Mutational analysis of a minibinder designed against aldose 1-epimerase

The target was aldose 1-epimerase from Actinomycetaceae.

Target sequence: MTTHTLSGTELTLSSGDYTARVVTVGAGLAGLEWRGHRIVLPHGADQVPPAYMGKVLVPWPNRIAGGAYTWQGRRYSVPVNEPDLGTALHGLAAWTDWRVVHADSDSATLGLFIAPTYGYPWPLQAWVTYAVDAARGLSVTVSTKNIGQAAAPYGTGIHPYLTVDERPADSYELTLPASSALTTDASLIPTGRVAVDEAGVDFREPALIGGRSIDHAFTGIEAEGAWSASIVHRGTGIGAVITADTPWVQVYSGEQVSRRGVAIEPMTCPPDAFNSHTDLVALEPGQTHSMTVGIHGFAL

Starting binder sequence: MSRFDAYFDFRFSKIFDRLLDEYLDKAENASSEEEFERFFKEYAEELEREFGEEAKDEEGRERYRRAVKFFIRLFLAILDD

Backbone model:
């Protein structure tokens, strides 16, 4: 007998020391363990997770100011789902039940048709592929095809919370090879760019998060090709690494999850890219865009 | 665990991203089964060409085989959707 859970169907993927749990609502990463250590903050399939834990963000990451944007001379409006800030947060697919396209013991592909709406009138076909490998850890690939006849504004990201066994983020040493962060207004919409050392969020050398409250989009990536960010808990020597080639990464110190993990969110474009057009993808008819992110564990 | 292994996973993923964009639409719009098989074969050959150098020892050959098998399965899963 099939029971409906609040996060849909759960899939368990394993290889070597890795076990990943994936849920069909939002194509979400519901947990990742390495050698029995939790390295991505988990939730149960019978829960609606707080704070977009593990969700796939399509067709935009982060915020659209006012839920309104202009594309190719026309104005569009999407639902404001963050009423206190007046913004449309994290796309259209995070709370939709994706279908299971394929699943094996170590990989799964989820799919979603994103139907056109008056506020986003471009039909998209999206897929998320999760794979675990004993040597490489978890890979997450978000692939989105424009199946319409006009170019669509597009960006994507994912929202994992890195953790070490749900210990407080205050105890994590963070490494992030970014030289710049965005400043924001009261609605968390970008107002400018600042050097990370001037803003007190310089993690290019490993540094404790401590009591700091972090919720910044970072850029100015100091890496050739791919970049890696990491957390490590020095007391246990256990850590986690996230790797991507995106030009942007959001870091959030996890206040909405009681600081038991740190969100490190690779993003193809910054907050409010639908209005700034900064790094916004024009997804052409028939074009497929893919973003791949890796997550793995390590021990000192 | 070495950063080389993490970078290597990214390299596979980046090559997959490019090849998926290049070949998915062609394969979906193939006008015959023969044309579809040609595009799939081209995709697989490009993938093998890109990763063939990784097969320098038995461990590298096994990593290469797993990666190629995985990305081919993902390509076919997307096409069957």
């Amino acid at each position: 007998m099939t029971t409906h859970t609040l996060s849909g169907t759960e899939l368990t993927l394993s290889s070597g020391d890795y076990t990943a749990r994936v849920v069909t609502v939002g194509a979400g990463l519901a947990g990742l363990e390495w050698r029995g250590h939790r390295i991505v903050l988990p939730h149960g399939a019978d829960q609606v997770p707080p704070a977009y834990m593990g969700k796939v963000l399509v067709p935009w990451p982060n915020r659209i100011a006012g839920g309104a944007y202009t594309w190719q001379g026309r104005r569009y409006s999407v639902p404001v789902n963050e009423p206190d800030l007046g913004t449309a947060l994290h796309g259209l697919a995070a709370w939709t039940d994706w279908r299971v396209v394929h699943a094996d013991s170590d990989s799964a592909t989820l799919g979603l048709f994103i139907a056109p709406t008056y506020g986003y009138p471009w039909p998209l076909q999206a897929w998320v592929t999760y794979a675990v490998d004993a040597a490489r850890g978890l890979s997450v690939t978000v692939s989105t095809k424009n199946i319409g006849q006009a170019a669509a504004p597009y960006g994507t990201g994912i929202h994992p919370y890195l953790t070490v066994d749900e210990r407080p983020a205050d105890s994590y040493e963070l490494t992030l090879p970014a030289s710049s962060a965005l400043t924001t207004d009261a609605s968390l919409i970008p107002t400018g760019r600042v050097a990370v050392d001037e803003a007190g969020v310089d993690f290019r050398e490993p540094a404790l998060i401590g009591g700091r409250s972090i919720d910044h989009a970072f850029t100015g990536i100091e890496a050739e090709g791919a970049w890696s960010a990491s957390i490590v808990h020095r007391g246990t020597g256990i850590g986690a690494v996230i790797t991507a080639d995106t030009p942007w990464v959001q870091v959030y110190s996890g206040e909405q999850v009681s600081r038991r993990g740190v969100a490190i969110e690779p993003m193809t474009c910054p907050p409010d890219a639908f209005n700034s057009h900064t790094d916004l993808v024009a997804l052409e008819p028939g074009q497929t865009h893919s973003m791949t992110v890796g997550i793995h564990g390590f021990a000192l | 665990m070495s950063r080389f292994d993490a970078y290597f996973d990214f390299r596979f993923s980046k090559i997959f991203d490019r090849l998926l964009d290049e070949y998915l639409d062609k394969a979906e719009n193939a006008s015959s089964e023969e044309e579809f098989e040609r595009f799939f074969k081209e995709y697989a050959e490009e993938l093998e060409r890109e990763f063939g150098e990784e097969a320098k020892d038995e461990e590298g050959r096994e990593r290469y085989r797993r990666a190629v098998k995985f990305f081919i399965r993902l390509f076919l899963a997307i096409l069957d959707d």

All structures were computer models, and all effects on binding were predicted from those models rather than measured.

The first binder mutant, Asp9→Trp/Ser13→Tyr/Asp81→Phe, was predicted to bind worse than the starting design, which remained the baseline. It replaced small polar side chains in helix 1 and at the C-terminus with aromatic ones. Neither protein could be placed reliably on the target, so no contacts were available to explain the difference.

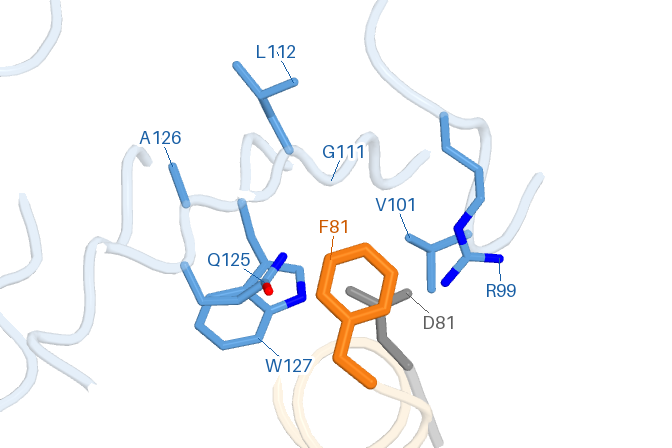
Asp81→Phe with target Arg99, Val101 and Trp127, showing the old side chain in gray, the new one in orange and target residues in blue. These views use one predicted model apiece and draw its polar contacts as dashes; the text goes by what most predictions agree on, which may be fewer bonds.

Glu28→Lys, in helix 1, was predicted to bind better and became the baseline. The binder now adopted a defined position on the target, although Lys28 itself made no persistent contact with it. The charge reversal may have acted indirectly, through the helix or the binder's overall charge.

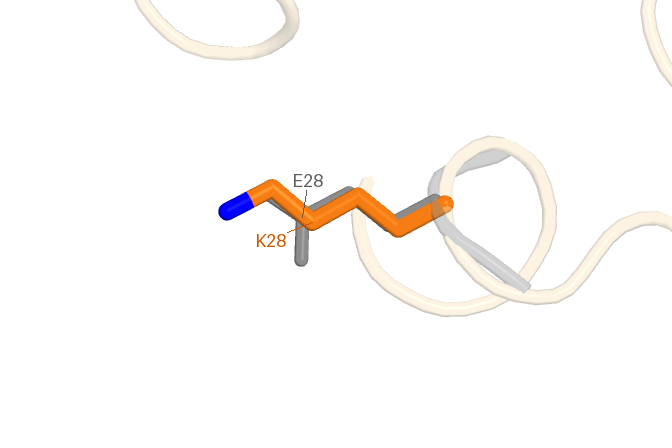
Glu28→Lys, with the old binder superimposed on the new pose and no target residue near enough to draw.

Predicted binding was worse for Phe8→Ile/Phe70→Ile/Asp81→Leu, which was discarded. In the baseline, Phe8 lay against target Thr292, and Phe70 in helix 3 covered target Thr129, Ala131 and Thr141. Asp81 formed a salt bridge with target Arg99, touched Val101 and hydrogen-bonded to Trp127. The mutant had no reliable binding mode, which could have reflected the loss of the aromatic rings, the terminal charge or both.

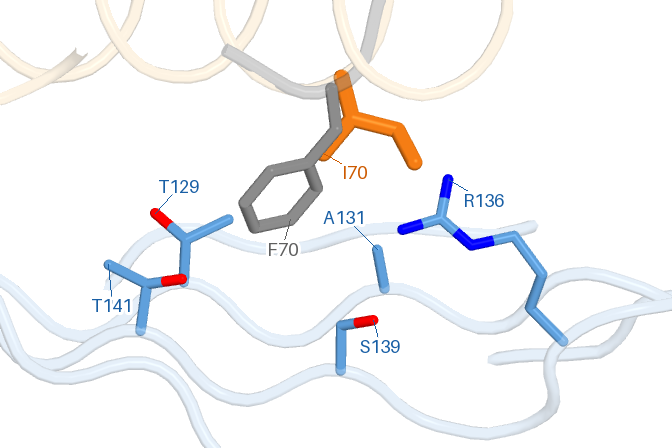
Phe70→Ile superimposed on the earlier pose, with target Thr129, Ala131 and Thr141.

The helix 1 mutant Asp21→Asn/Leu24→Phe was predicted to bind better and was carried forward. Asn21 kept the hydrogen bond that Asp21 had made to the backbone of target Thr288, but gave up the contact with Gln287. Leu24 had only grazed target Lys145, whereas the larger Phe24 rested against it, plausibly using the hydrocarbon portion of the lysine as a packing surface. Elsewhere, binder Lys14 gained a salt bridge with target Asp245. The contributions of the two mutations could not be separated.

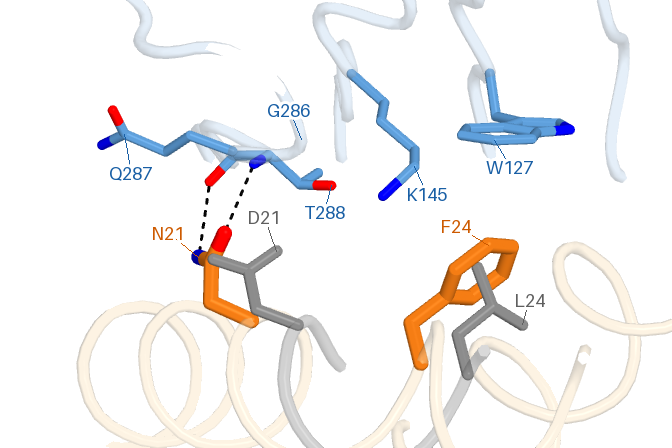
Asp21→Asn/Leu24→Phe with target Lys145, Gln287 and Thr288.

Asp25→Ile/Asp81→Val was predicted to bind far worse and was not kept. Both aspartates had formed salt bridges, Asp25 in helix 1 with target Lys145 and Asp81 with target Arg99. Their nonpolar replacements could not pair with these charges, a likely reason why the model no longer settled on a position for the binder.

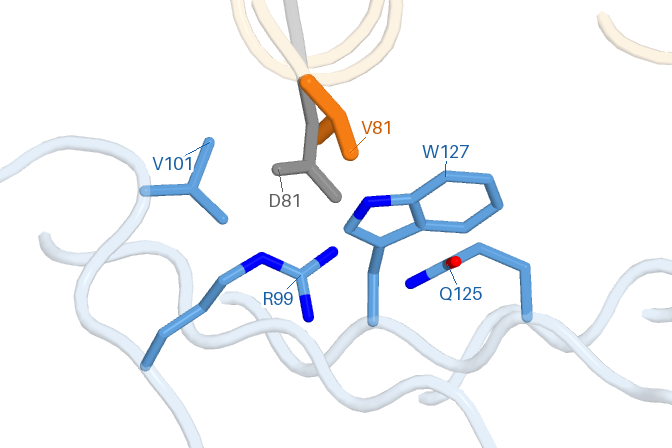
Asp81→Val superimposed on the earlier pose, with target Arg99, Val101 and Trp127.

Asp9→Leu left predicted binding essentially unchanged, and the baseline was retained. The salt bridge from Asp9 to target Arg136 gave way to leucine contacts with target Thr243 and Thr292. The binder also lost the Ala6 contact with target Thr243 and the Lys14 salt bridge. The new nonpolar packing apparently about offset these losses.

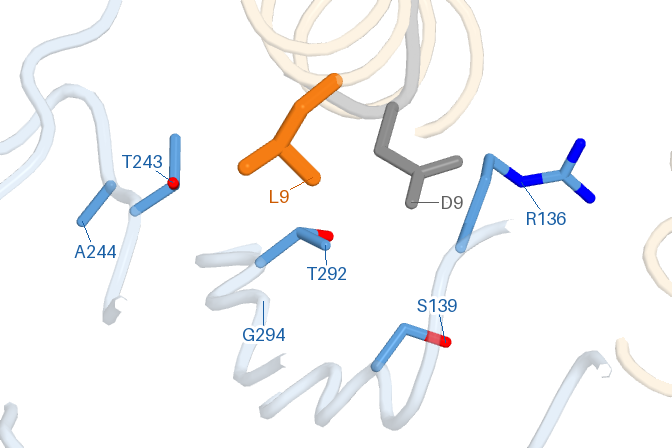
Asp9→Leu with target Arg136, Thr243 and Thr292.

The single mutant Asp81→Lys was predicted to bind worse and was dropped. Lys81 kept none of the aspartate's contacts with target Arg99, Val101 and Trp127, although binder Phe24 now reached Trp127. This result isolated position 81 and suggested that a positive side chain was poorly suited to a site beside the target's arginine.

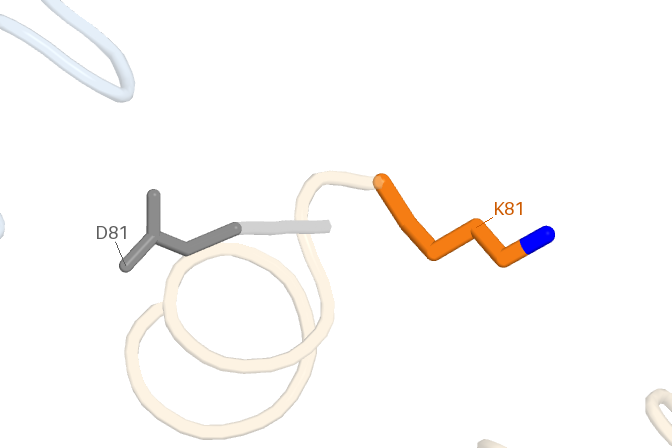
Asp81→Lys, with the old binder superimposed on the new pose and no target residue within drawing range.

For Asn21→Leu/Ala67→Gly/Asp81→Asn, predicted binding was far worse, and the baseline stood. The binder's placement became uncertain. Leucine could not reproduce the Asn21 hydrogen bond to the target Thr288 backbone, and asparagine lacked the charge that had paired with target Arg99. Ala67 had only brushed target Arg136, but glycine may have destabilized helix 3. Any of these effects could have contributed.

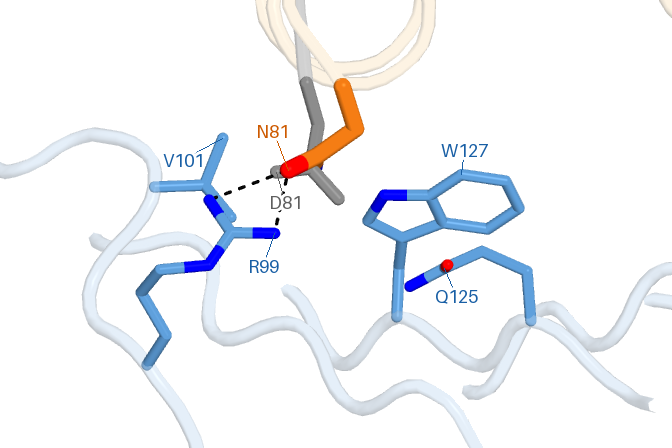
Asp81→Asn with target Arg99, Val101, Gln125 and Trp127.

Asp9→Glu/Phe24→Asn/Ala77→Met was also predicted to bind far worse and was rejected. No dependable pose was obtained. Glu9 preserved the charge that had faced target Arg136, but Asn24 removed the ring lying against target Lys145. Met77 put a long side chain where a small helix 3 alanine had met target Thr109. Lost packing or crowding was plausible, though neither was tested alone.

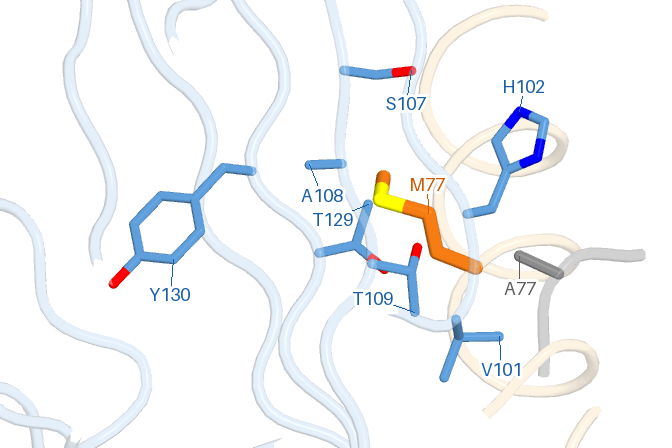
Ala77→Met superimposed on the earlier pose, with target Val101, His102 and Thr109.

Phe10→Ile/Ile78→Met was predicted to bind better and became the new baseline. In helix 1, Ile10 retained the phenylalanine's contacts with target Ala226, Thr243, Asp245 and Thr292, and exchanged Val293 for Ala244. In helix 3, Met78 lay against target Trp127, as Ile78 had. Binder Phe8, Asp9 and Ser13 gained contacts with target Arg136, Ser139 and Thr292, respectively, while binder Arg73 lost its links to Asp106 and Ser107. The smaller residue at position 10 may have let helix 1 sit more snugly, but Met78 could also have been responsible.

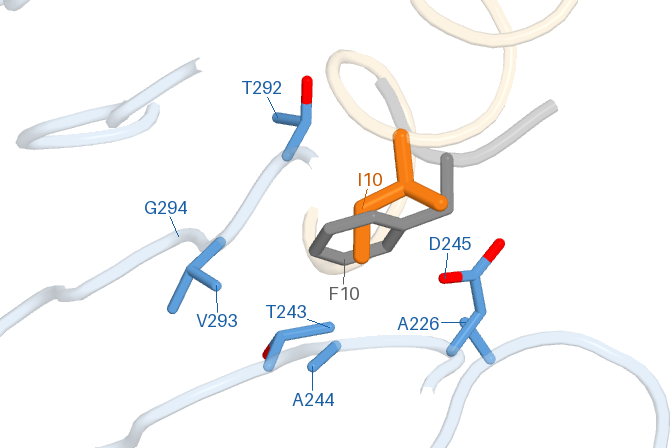
Phe10→Ile with target Ala226, Thr243, Ala244, Asp245 and Thr292.

Ala77→Ser/Asp81→Ala was predicted to bind far worse and was set aside. Ala77 had made only marginal contact with target Val101 and His102, whereas Ser77 met His102 and hydrogen-bonded to Thr109. Ala81 still touched target Val101 and Trp127, but lost the salt bridge to Arg99 and the hydrogen bonds to Gln125 and Trp127. These polar losses probably outweighed anything the serine added.

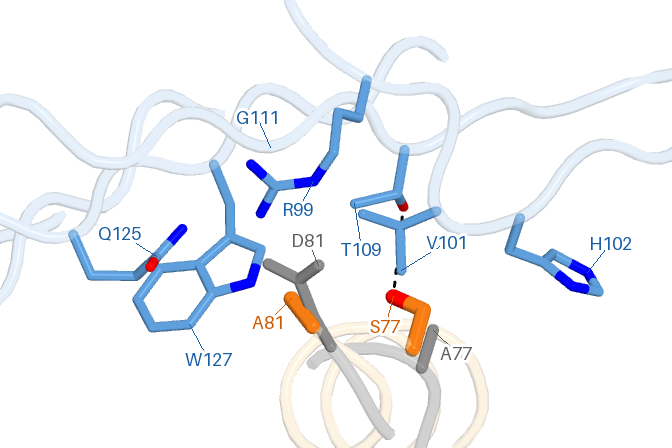
Ala77→Ser/Asp81→Ala with target Arg99, His102, Thr109, Gln125 and Trp127.

Predicted binding was far worse with Phe24→Asp/Arg63→Ala, and neither mutation was retained. Phe24 had lain against both Trp127 and Lys145 of the target. Asp24 held neither, despite a charge complementary to the lysine, and the neighboring salt bridge from binder Asp25 also disappeared. Position 63 in helix 3 went from no lasting contact to a glancing one with target Arg136, so loss of the ring seemed the likelier cause.

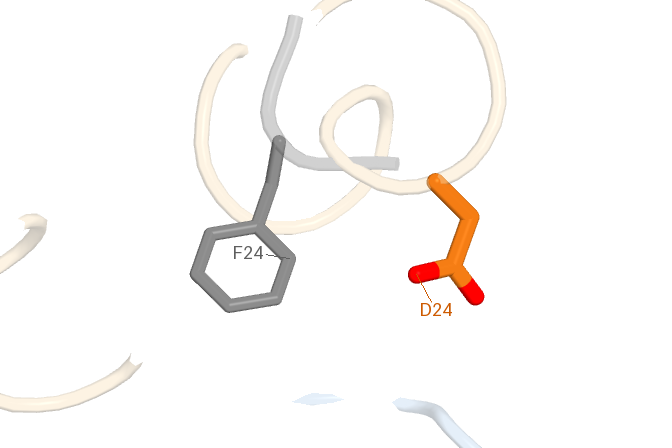
Phe24→Asp, with the old binder superimposed on the new pose and no target residue close enough to show.

The mutant Arg73→Met/Asp81→Glu was likewise predicted to bind far worse and was not adopted. In helix 3, Arg73 had lightly touched target Asp104, and Met73 moved to His102. Glu81 preserved the salt bridge with target Arg99 but not the hydrogen bonds to Gln125 and Trp127. The longer side chain may have misplaced the carboxylate, although removing a positive charge near the target's acidic loop could also have mattered.

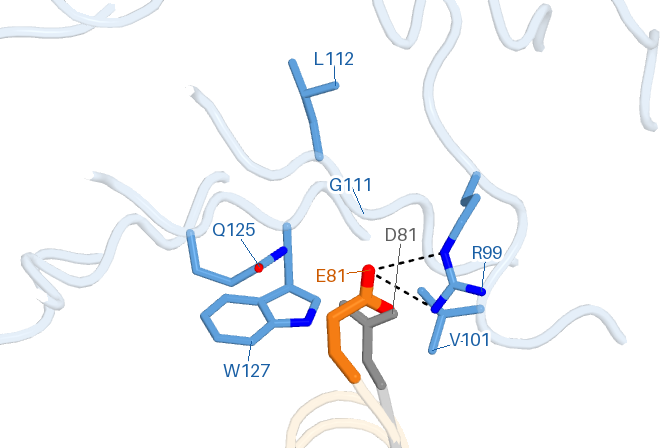
Asp81→Glu with target Arg99, Val101, Gln125 and Trp127.

Met78→Gln alone was predicted to bind far worse, so methionine was kept. Gln78 remained against target Trp127 and added a hydrogen bond to Ser143, while several contacts shifted elsewhere in helices 1 and 3. The contacts did not readily explain so large a decline. One possibility was that burying a polar amide beside the tryptophan cost more than the hydrogen bond returned.

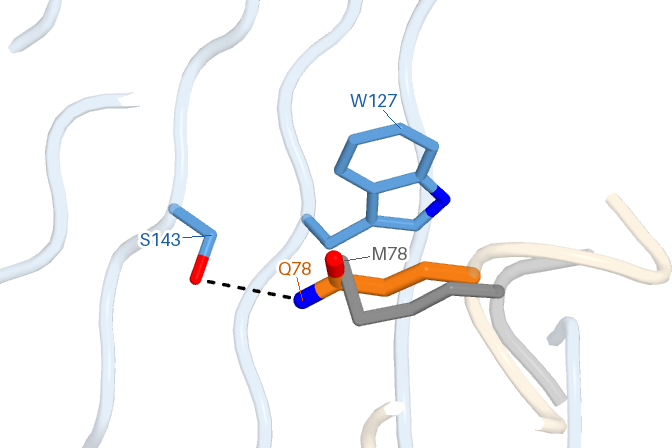
Met78→Gln with target Trp127 and Ser143.

Lys14→Tyr/Phe24→His was predicted to bind far worse, leaving the baseline in place. Tyr14 lost the salt bridge to target Asp245, His24 lost the packing against target Trp127 and Lys145, and neither found another stable partner. Contacts gained elsewhere, including a salt bridge from binder Arg73 to target Asp106, did not compensate. The smaller, more polar histidine ring appeared a poor substitute for phenylalanine, but its effect was confounded with that of Tyr14.

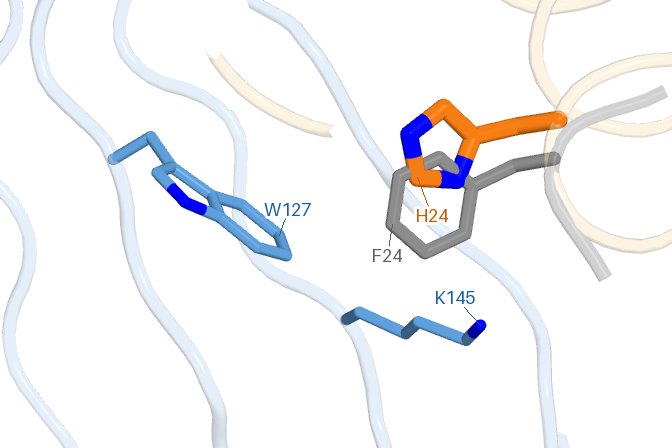
Phe24→His with target Trp127 and Lys145.

With Ala6→Ser/Asp9→Leu/Leu74→His, predicted binding was better, and the mutant became the baseline. Ser6 made firmer contact with target Thr243 than alanine had, and Leu9 traded the salt bridge with target Arg136 for packing against Arg136 and Thr292. In helix 3, Leu74 had touched target Thr109 and Thr129. His74 instead lay against Trp127, Thr129 and Thr141 and hydrogen-bonded to Thr129 and Ser143, a good chemical match for this hydroxyl-rich surface. Binder Ser2 also gained a hydrogen bond to the backbone of target Ala135. Because Asp9→Leu had been neutral in an earlier background, His74 was a plausible source of the gain, but it was not isolated.

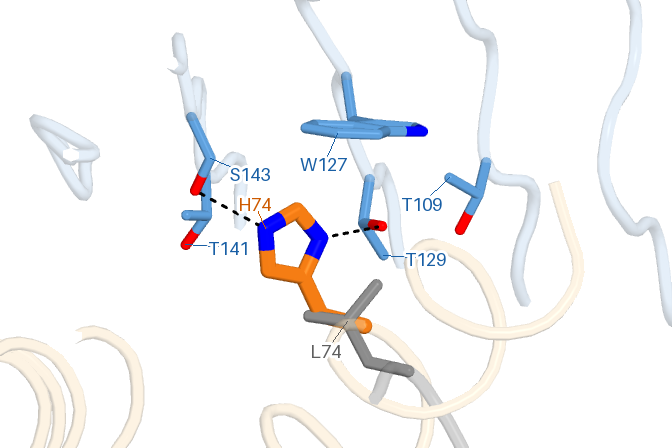
Leu74→His with target Thr109, Trp127, Thr129, Thr141 and Ser143.

Ile10→Tyr was predicted to bind worse and was discarded. Tyr10 kept contact with target Ala226 and Asp245 and reached Gly225, but lost Ala244 and Thr292. Binder Ser2 and Arg3 lost their target contacts, although Ser6 gained a hydrogen bond to target Ser228. The bulkier ring seemed to shift the start of helix 1, consistent with the earlier improvement when phenylalanine was replaced as part of a double mutant.

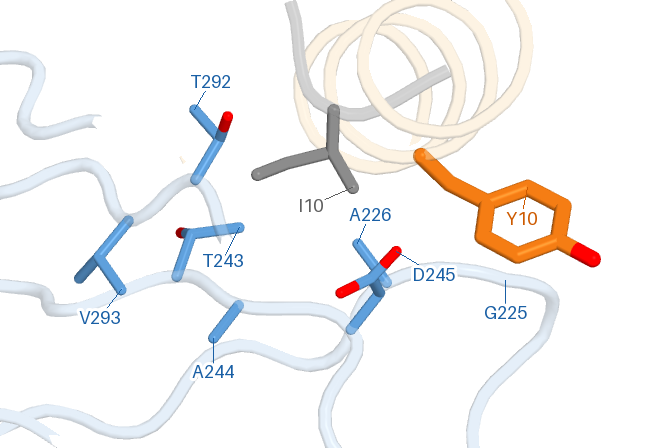
Ile10→Tyr with target Gly225, Ala226, Ala244, Asp245 and Thr292.

The best design overall carried Ala6→Ser/Asp9→Leu/Phe10→Ile/Asp21→Asn/Leu24→Phe/Glu28→Lys/Leu74→His/Ile78→Met. It was predicted to bind far better than the starting design, and its interface was modelled with confidence.

Final binder sequence: MSRFDSYFLIRFSKIFDRLLNEYFDKAKNASSEEEFERFFKEYAEELEREFGEEAKDEEGRERYRRAVKFFIRHFLAMLDD

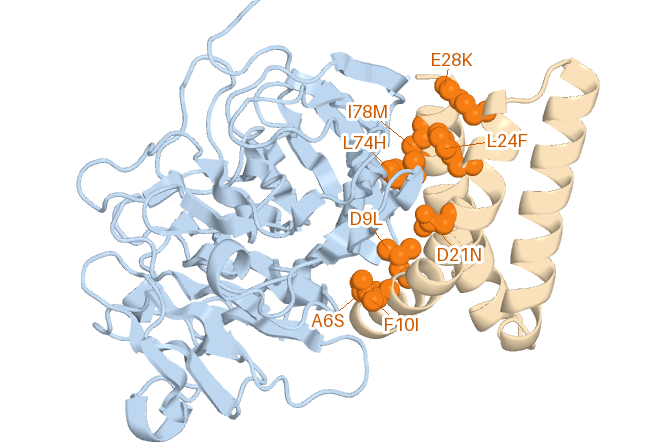
The final complex, with the target in pale blue, the binder in pale orange and side chains that differ from the start as orange spheres.

Overall, the predictions favored a binder that laid helices 1 and 3 across the target's strands, with close packing flanked by complementary charges. Along helix 1, they favored a compact hydrophobic residue at position 10, against target Ala226, Ala244 and Thr292, and phenylalanine at position 24, against target Lys145. Binder Lys14 and Asp25 paired with target Asp245 and Lys145, and Asn21 hydrogen-bonded to the Thr288 backbone, although these positions were only ever changed in combination. Tyr7, never varied, covered target residues 226 to 228. Position 9 accepted aspartate or leucine, and lysine was preferred to glutamate at position 28 despite lying outside the interface.

Along helix 3, the favored design had Phe70 over target Thr129, Ala131 and Thr141, and a hydrogen-bonding His74 beside target Thr129 and Ser143. It also had Arg73 facing target Asp104 and Asp106, a small residue at position 77 and nonpolar Met78 against target Trp127. The terminal Asp81 paired with target Arg99 and hydrogen-bonded to Trp127. Every mutant that replaced it, even with glutamate, was predicted to bind worse, though only lysine was tested alone. Single mutants argued most directly against a positive charge at position 81, a polar amide at 78 and tyrosine at 10, while combined mutants also disfavored polar residues at 24. An added hydrogen bond did not in itself ensure better predicted binding.